Nanobody mutations against an Alveolata dynein light chain

The target is dynein light chain from Alveolata, possibly one domain of the protein: MTERNVTWVVCEMDQDMKNDVEQQVNRAIDQKETEKEISEYIKSFFDKKYSPNWHCVVGKHFASYVTYTSKHYIFFYIGQMAILLYKL

The starting binder is a nanobody, numbered sequentially along its chain: EVQLAESGGGLVEPGGSLRLSCAASGRTSGIIFMGWGRQAPGKQRELVATILSSGKKNYVDSVKGRFTISRDNAKNTVYLQMNSLKPEDTAVYYCNALTRLGADLLQFSWGQGTQVTVSS

Predicted complex (target, then binder):
Amino acid sequence: MTERNVTWVVCEMDQDMKNDVEQQVNRAIDQKETEKEISEYIKSFFDKKYSPNWHCVVGKHFASYVTYTSKHYIFFYIGQMAILLYKL
Amino acid sequence: EVQLAESGGGLVEPGGSLRLSCAASGRTSGIIFMGWGRQAPGKQRELVATILSSGKKNYVDSVKGRFTISRDNAKNTVYLQMNSLKPEDTAVYYCNALTRLGADLLQFSWGQGTQVTVSS
């Protein structure tokens, strides 16, 4: 029984989307081994439920400079892993 | 854009202290949060500490009780007070920031780093 530490850095999403992010991140980490697989899992869920085009970046070291659809951006850490998810 | 400049690194003996500074310049009014990461030789970069706009601070477990992050909003500067330093704290320390540059435009960026070496 391991509880993961999440640090919400920025959440520009409604609460239902944020709840989905938290749930799907935990599912992705439970089922996938690589940062690539985790990003694919999360993007695929959001494309299906909330319509394309979502983009997901997962890693410990990256920079970003992105525009996004209003209220469709979240940046957070889960443990040491930074996750950026946004919709164009 | 926002530029981040770290300073305060150096050579220190185990048990010693250092205070790192990260000064932000440029379009600093858009800074949402600042934080610190570090990268030791042969390892991936790891999160060290963050400070949110609310003032909430978070630390990685290995530095809790020894490191303190703080922010001086008037100077657009974040600090990392490092006490009780250990050889495993040896790393390049990087400042980061999330900055709003437009209504729907966000930038996450890192500084160039400052070397901290803890050796007997």

All structures and changes in binding below are computed predictions, not measurements.

Round 1. Mutating binder Phe33 to Leu in CDR1 and Leu52 to Tyr in CDR2 is predicted to weaken binding. Phe33 rests against target Val9, whereas the smaller Leu only grazes Val9 and Val10. Tyr52 adds a hydrogen bond to the Val9 backbone, but the binder loses contacts elsewhere, with target Val10, Gln80 and Phe62. The new bond apparently cannot offset this looser fit, and the starting design stays.

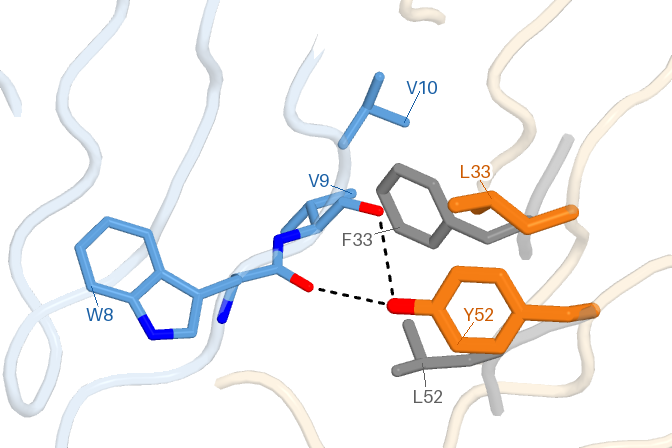
Leu52 to Tyr and Phe33 to Leu beside target Trp8, Val9 and Val10, with old side chains gray, new ones orange and target residues blue. These views use one predicted model apiece and draw its polar contacts as dashes; the text goes by what most predictions agree on, which may be fewer bonds.

Round 2. Binder Leu105 to Phe, in CDR3, leaves the score about level. Both side chains lie along the target strand at Tyr65, Val66 and Thr67. This surface seems to accept either an aliphatic or an aromatic group, and Leu105 is retained.

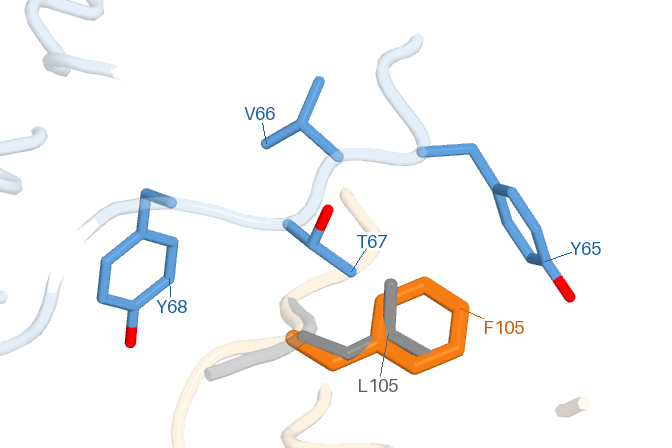
Leu105 to Phe with target Tyr65, Val66, Thr67 and Tyr68.

Round 3. Binder Phe108 to Leu, also in CDR3, gives a predicted loss. Leu keeps the backbone hydrogen bond with target Ser64 and still meets Phe62 and Phe75, so the contacts alone do not explain it. A broad ring may fill this aromatic patch better. Phe108 stays.

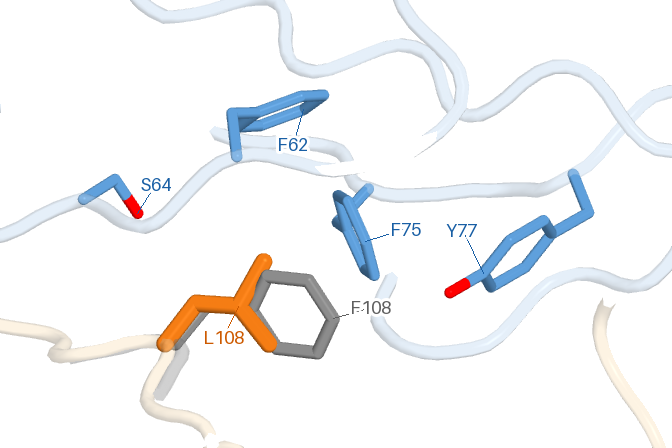
Phe108 to Leu with target Phe62, Ser64, Phe75 and Tyr77.

Round 4. With Asp104 to Pro in CDR3, the binder is inferior by the score. The backbone hydrogen bond and packing with target Tyr68 survive, but contact with Ser70 disappears. That loss, or the constraint proline places on the loop, may be responsible. The mutation is dropped.

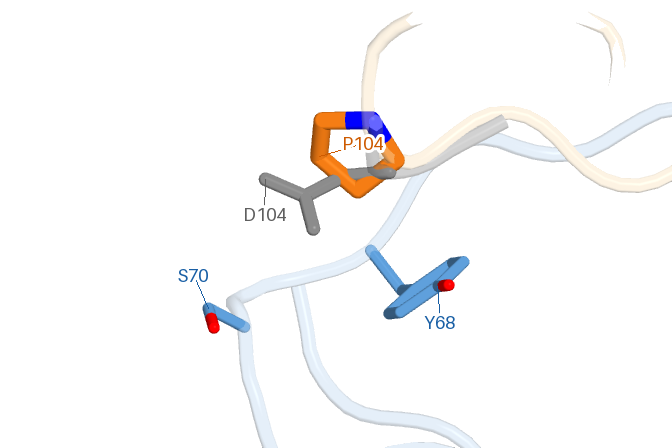
Asp104 to Pro with target Tyr68 and Ser70.

Round 5. Binder Leu101 to Met and Leu106 to Pro, both in CDR3, bring a large predicted loss, and the complex can no longer be modelled reliably. Leu101 had rested on target Tyr65, while Leu106 lay against Tyr68 and Tyr73 and paired its backbone with Val66. Proline has no amide hydrogen and could disrupt that pairing, although neither mutation is tested alone. Both are discarded.

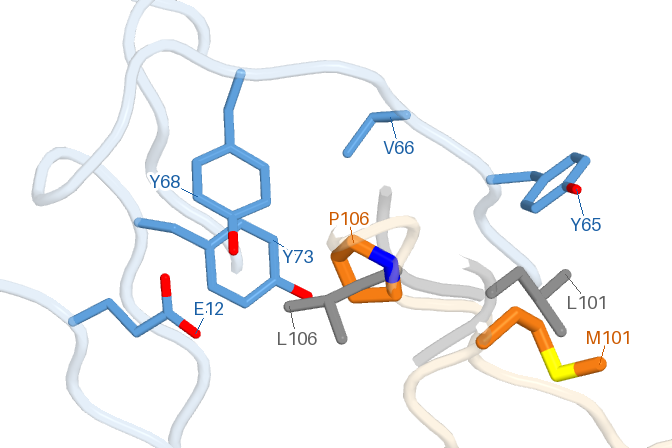
Leu106 to Pro and Leu101 to Met with target Glu12, Tyr65, Val66, Tyr68 and Tyr73.

Round 6. Changing binder Arg100 to His in CDR3 is predicted to weaken binding. Arg forms a salt bridge with target Glu12 and a hydrogen bond to Tyr68; His manages only a hydrogen bond to Glu12. Being shorter and mostly uncharged, it is probably a poorer partner for this acidic site. Arg100 remains.

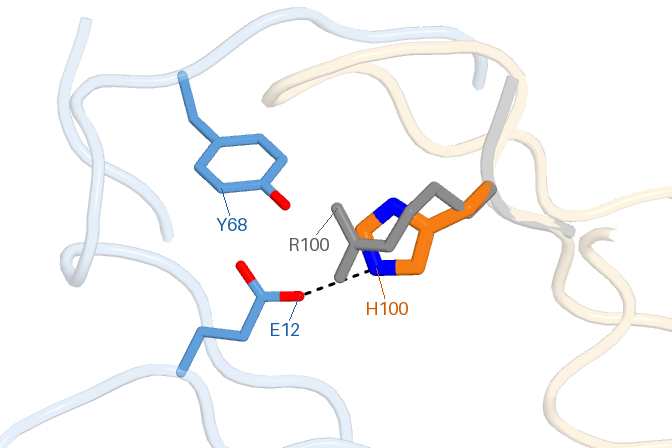
Arg100 to His with target Glu12 and Tyr68.

Round 7. The binder mutations Asn58 to Ser in CDR2, with Leu98 to Ile and Arg100 to Ile in CDR3, are far inferior by the score, yielding no trustworthy placement. Asn58 had only brushed target Thr7, and Leu98 had covered Val10. Ile100 cannot replace the salt bridge to target Glu12, a plausible cause that cannot be separated from the other changes. None is kept.

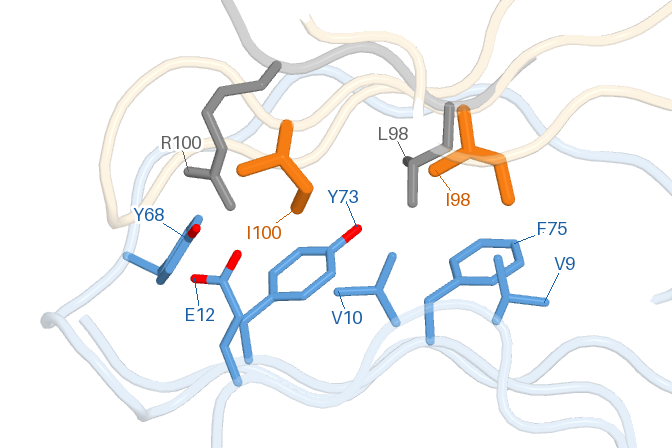
Leu98 to Ile and Arg100 to Ile, laid onto the earlier design's pose, with target Val9, Val10, Glu12, Tyr68, Tyr73 and Phe75.

Round 8. Combining binder Arg100 to Asn, Leu105 to Phe and Phe108 to Leu produces a large predicted loss, again without a dependable binding pose. Alone, Phe105 was neutral and Leu108 unfavorable. Removing the charge that pairs with target Glu12 may compound the loss at the aromatic patch. The starting sequence is still the best design so far.

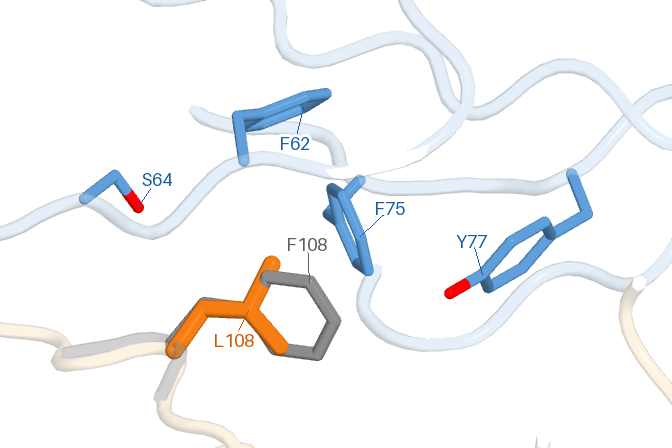
Phe108 to Leu with target Phe62, Ser64, Phe75 and Tyr77.

Round 9. Binder Arg100 to Lys makes essentially no difference to predicted binding. Lys preserves both the salt bridge to target Glu12 and the hydrogen bond to Tyr68. Set beside the His result, this suggests that reach and positive charge matter more than the particular basic group. Arg100 is kept.

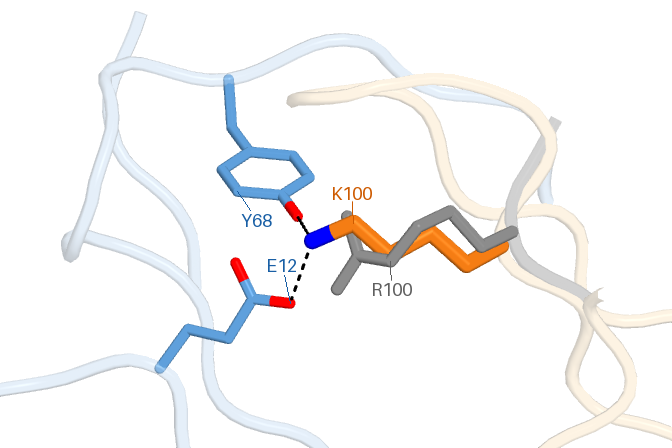
Arg100 to Lys with target Glu12 and Tyr68.

Round 10. Binder Ala103 to Asp and Phe108 to Tyr, both in CDR3, are predicted to strengthen binding. Position 103 makes only glancing contact with target Tyr68 before and after. Tyr108 retains the contacts with target Phe62, Phe75 and Ser64 and adds a hydrogen bond to Tyr77, which now also bonds to binder Asn96. These polar links offer a likely explanation, though the mutations are not separated. The pair enters the best design so far.

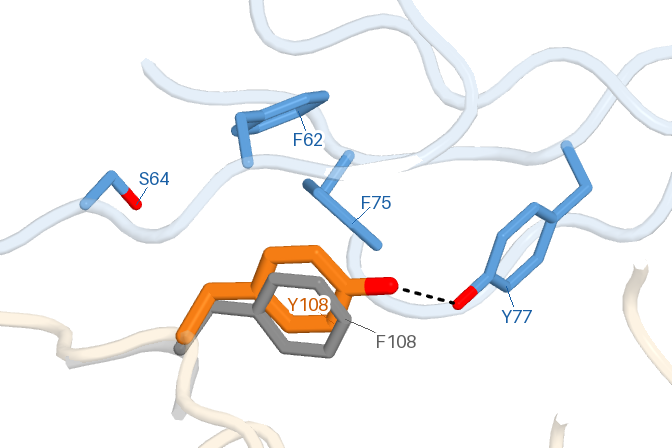
Phe108 to Tyr with target Phe62, Ser64, Phe75 and Tyr77.

Round 11. Asn96 to Phe, Leu98 to Ser and Tyr108 back to Phe, all in the binder's CDR3, give a large predicted loss. The hydrogen bonds to target Tyr77 vanish, and Phe96 finds no stable contact. Ser98 scarcely reaches target Val10 and Phe75, which Leu had covered, and position 108 loses Phe62. Binder Phe33 and Leu52 also lose packing. Polar and hydrophobic losses probably add up, and the round 10 design stands.

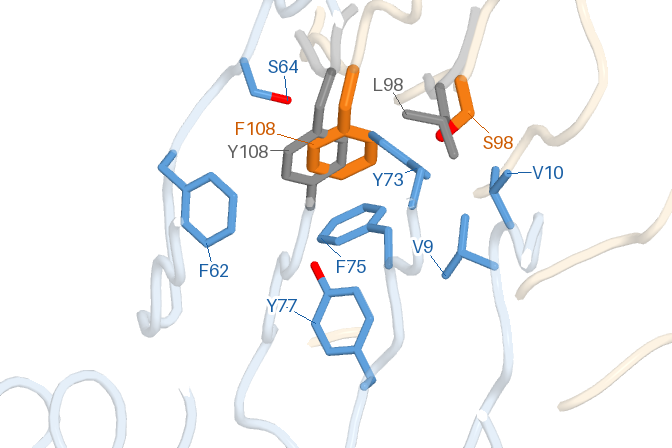
Tyr108 to Phe and Leu98 to Ser with target Val9, Val10, Phe62, Ser64, Tyr73, Phe75 and Tyr77.

Round 12. Binder Leu101 to Phe is inferior by the score. Either residue sits against target Tyr65, so the contacts give no clear reason. Pairing one ring with another brings no automatic benefit, and Leu101 stays.

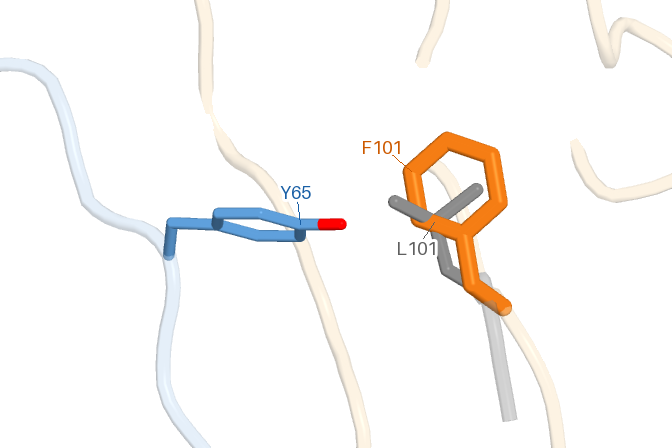
Leu101 to Phe with target Tyr65.

Round 13. Binder Phe33 to Met yields a predicted gain. Met keeps the packing on target Val9 and Tyr77, while further contacts appear around it: binder Leu47 with target Gln80, Thr50 with Tyr77, and Leu98 with Val9. A flexible, unbranched side chain may let these neighbors settle closer, something not seen with branched Leu33 in the round 1 pair. Met33 joins the best design so far.

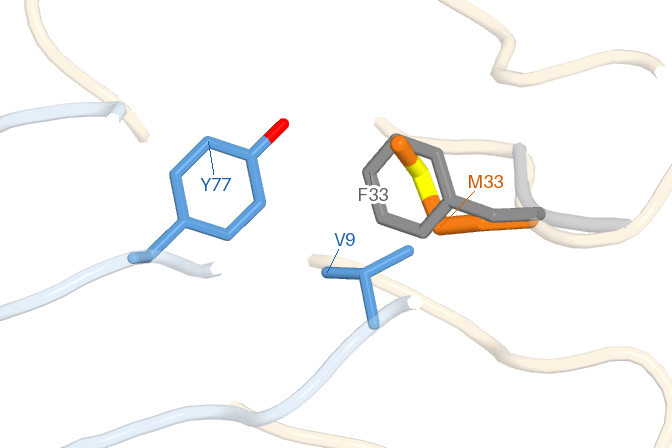
Phe33 to Met with target Val9 and Tyr77.

Round 14. Binder Asn58 to Ile and Gln107 to Glu, the latter in CDR3, leave predicted binding about the same. Position 58 still only skims target Thr7, and Glu107 lies on Tyr65 as Gln did. Binder Leu105 picks up contact with target Val66 while Met33 loses Tyr77, perhaps an even trade. Neither mutation is adopted here.

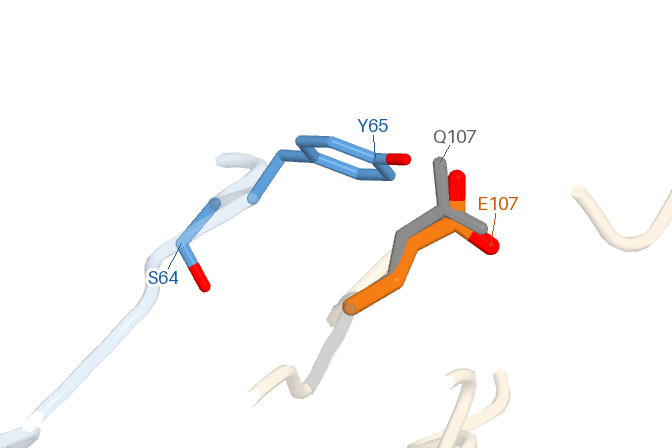
Gln107 to Glu with target Ser64 and Tyr65.

Round 15. Binder Ile32 to Val in CDR1, Leu98 to Phe and Arg100 to Tyr are predicted to weaken binding greatly. The shorter Val32 barely reaches target Val10, and Tyr100 gives up the bonds to Glu12 and Tyr68. Phe98 extends to target Tyr73, but binder Thr50 and Asn96 lose Tyr77, and Leu52 loses Val9. Extra bulk may displace these neighbors, though no single mutation can be blamed. The round 13 design holds.

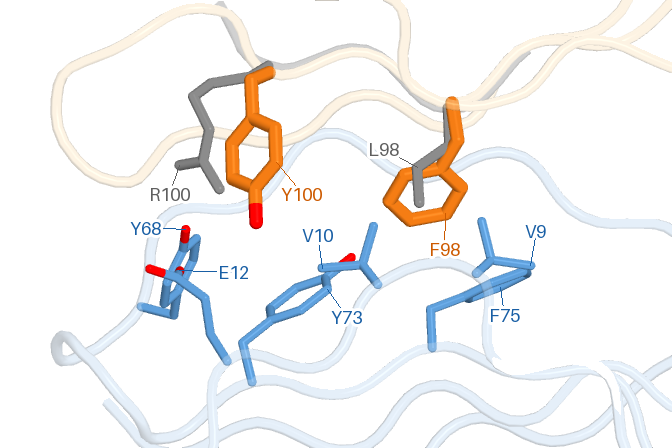
Leu98 to Phe and Arg100 to Tyr with target Val9, Val10, Glu12, Tyr68, Tyr73 and Phe75.

Round 16. With Ile32 to Leu, Lys57 to Ile in CDR2 and Gln107 to Glu, the binder is superior by the score. Leu32 still meets target Val10, Glu107 still meets Tyr65, and position 57 has no lasting target contact in either form. The contacts do not account for the gain. Glu107 was part of a neutral pair in round 14, which hints at the other mutations without isolating either. All three are carried forward.

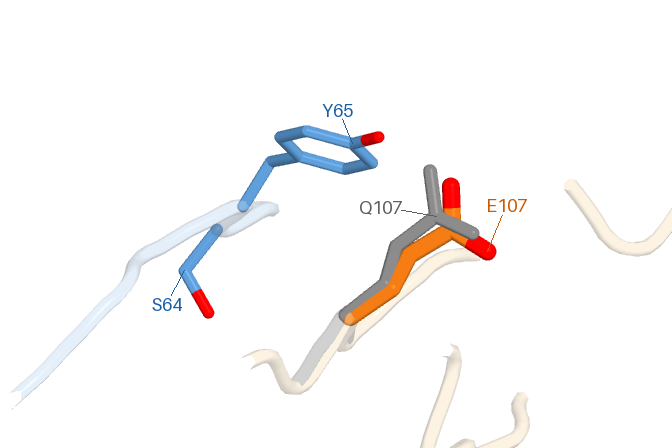
Gln107 to Glu with target Ser64 and Tyr65.

The round 16 design is the best overall, far superior to the start by the score, with a confidently modelled interface. It carries Ile32 to Leu, Phe33 to Met, Lys57 to Ile, Ala103 to Asp, Gln107 to Glu and Phe108 to Tyr.

Final sequence: EVQLAESGGGLVEPGGSLRLSCAASGRTSGILMMGWGRQAPGKQRELVATILSSGKINYVDSVKGRFTISRDNAKNTVYLQMNSLKPEDTAVYYCNALTRLGDDLLEYSWGQGTQVTVSS

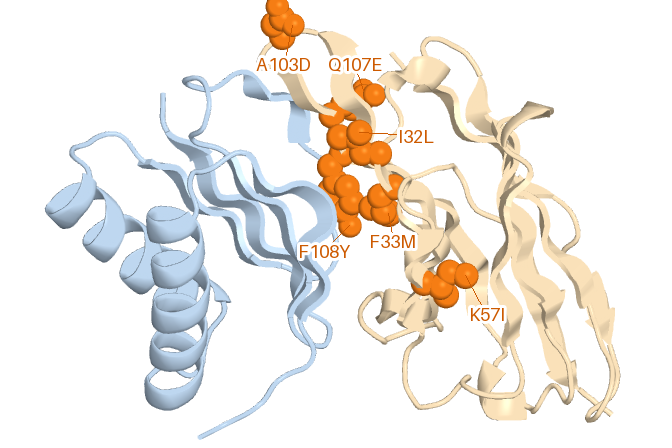
The whole final complex, with the target pale blue, the binder pale orange and side chains that differ from the start as orange spheres.

For this target, the predictions favor a CDR3 that pairs its backbone, at binder positions 104, 106 and 108, with target Tyr68, Val66 and Ser64. Position 108 suits an aromatic ring against target Phe62 and Phe75, with Tyr108 and Asn96 hydrogen bonding to target Tyr77 in the best design. Position 100 calls for Arg or Lys facing target Glu12. Hydrophobic Leu32, Met33 and Leu98 cover target Val9 and Val10, while along target Tyr65 the binder does better with Leu than Phe at 101 and accepts either at 105. Framework Gln44, Arg45, Leu47 and Trp110 add contacts with target Lys60, His61, Phe62 and Gln80, but were never varied.

The predictions disfavor losing the positive charge at binder position 100, replacing the ring at 108 with Leu, and placing proline at 104. Proline at 106 and substitutes for Leu98 also look risky, though they appear only alongside other mutations.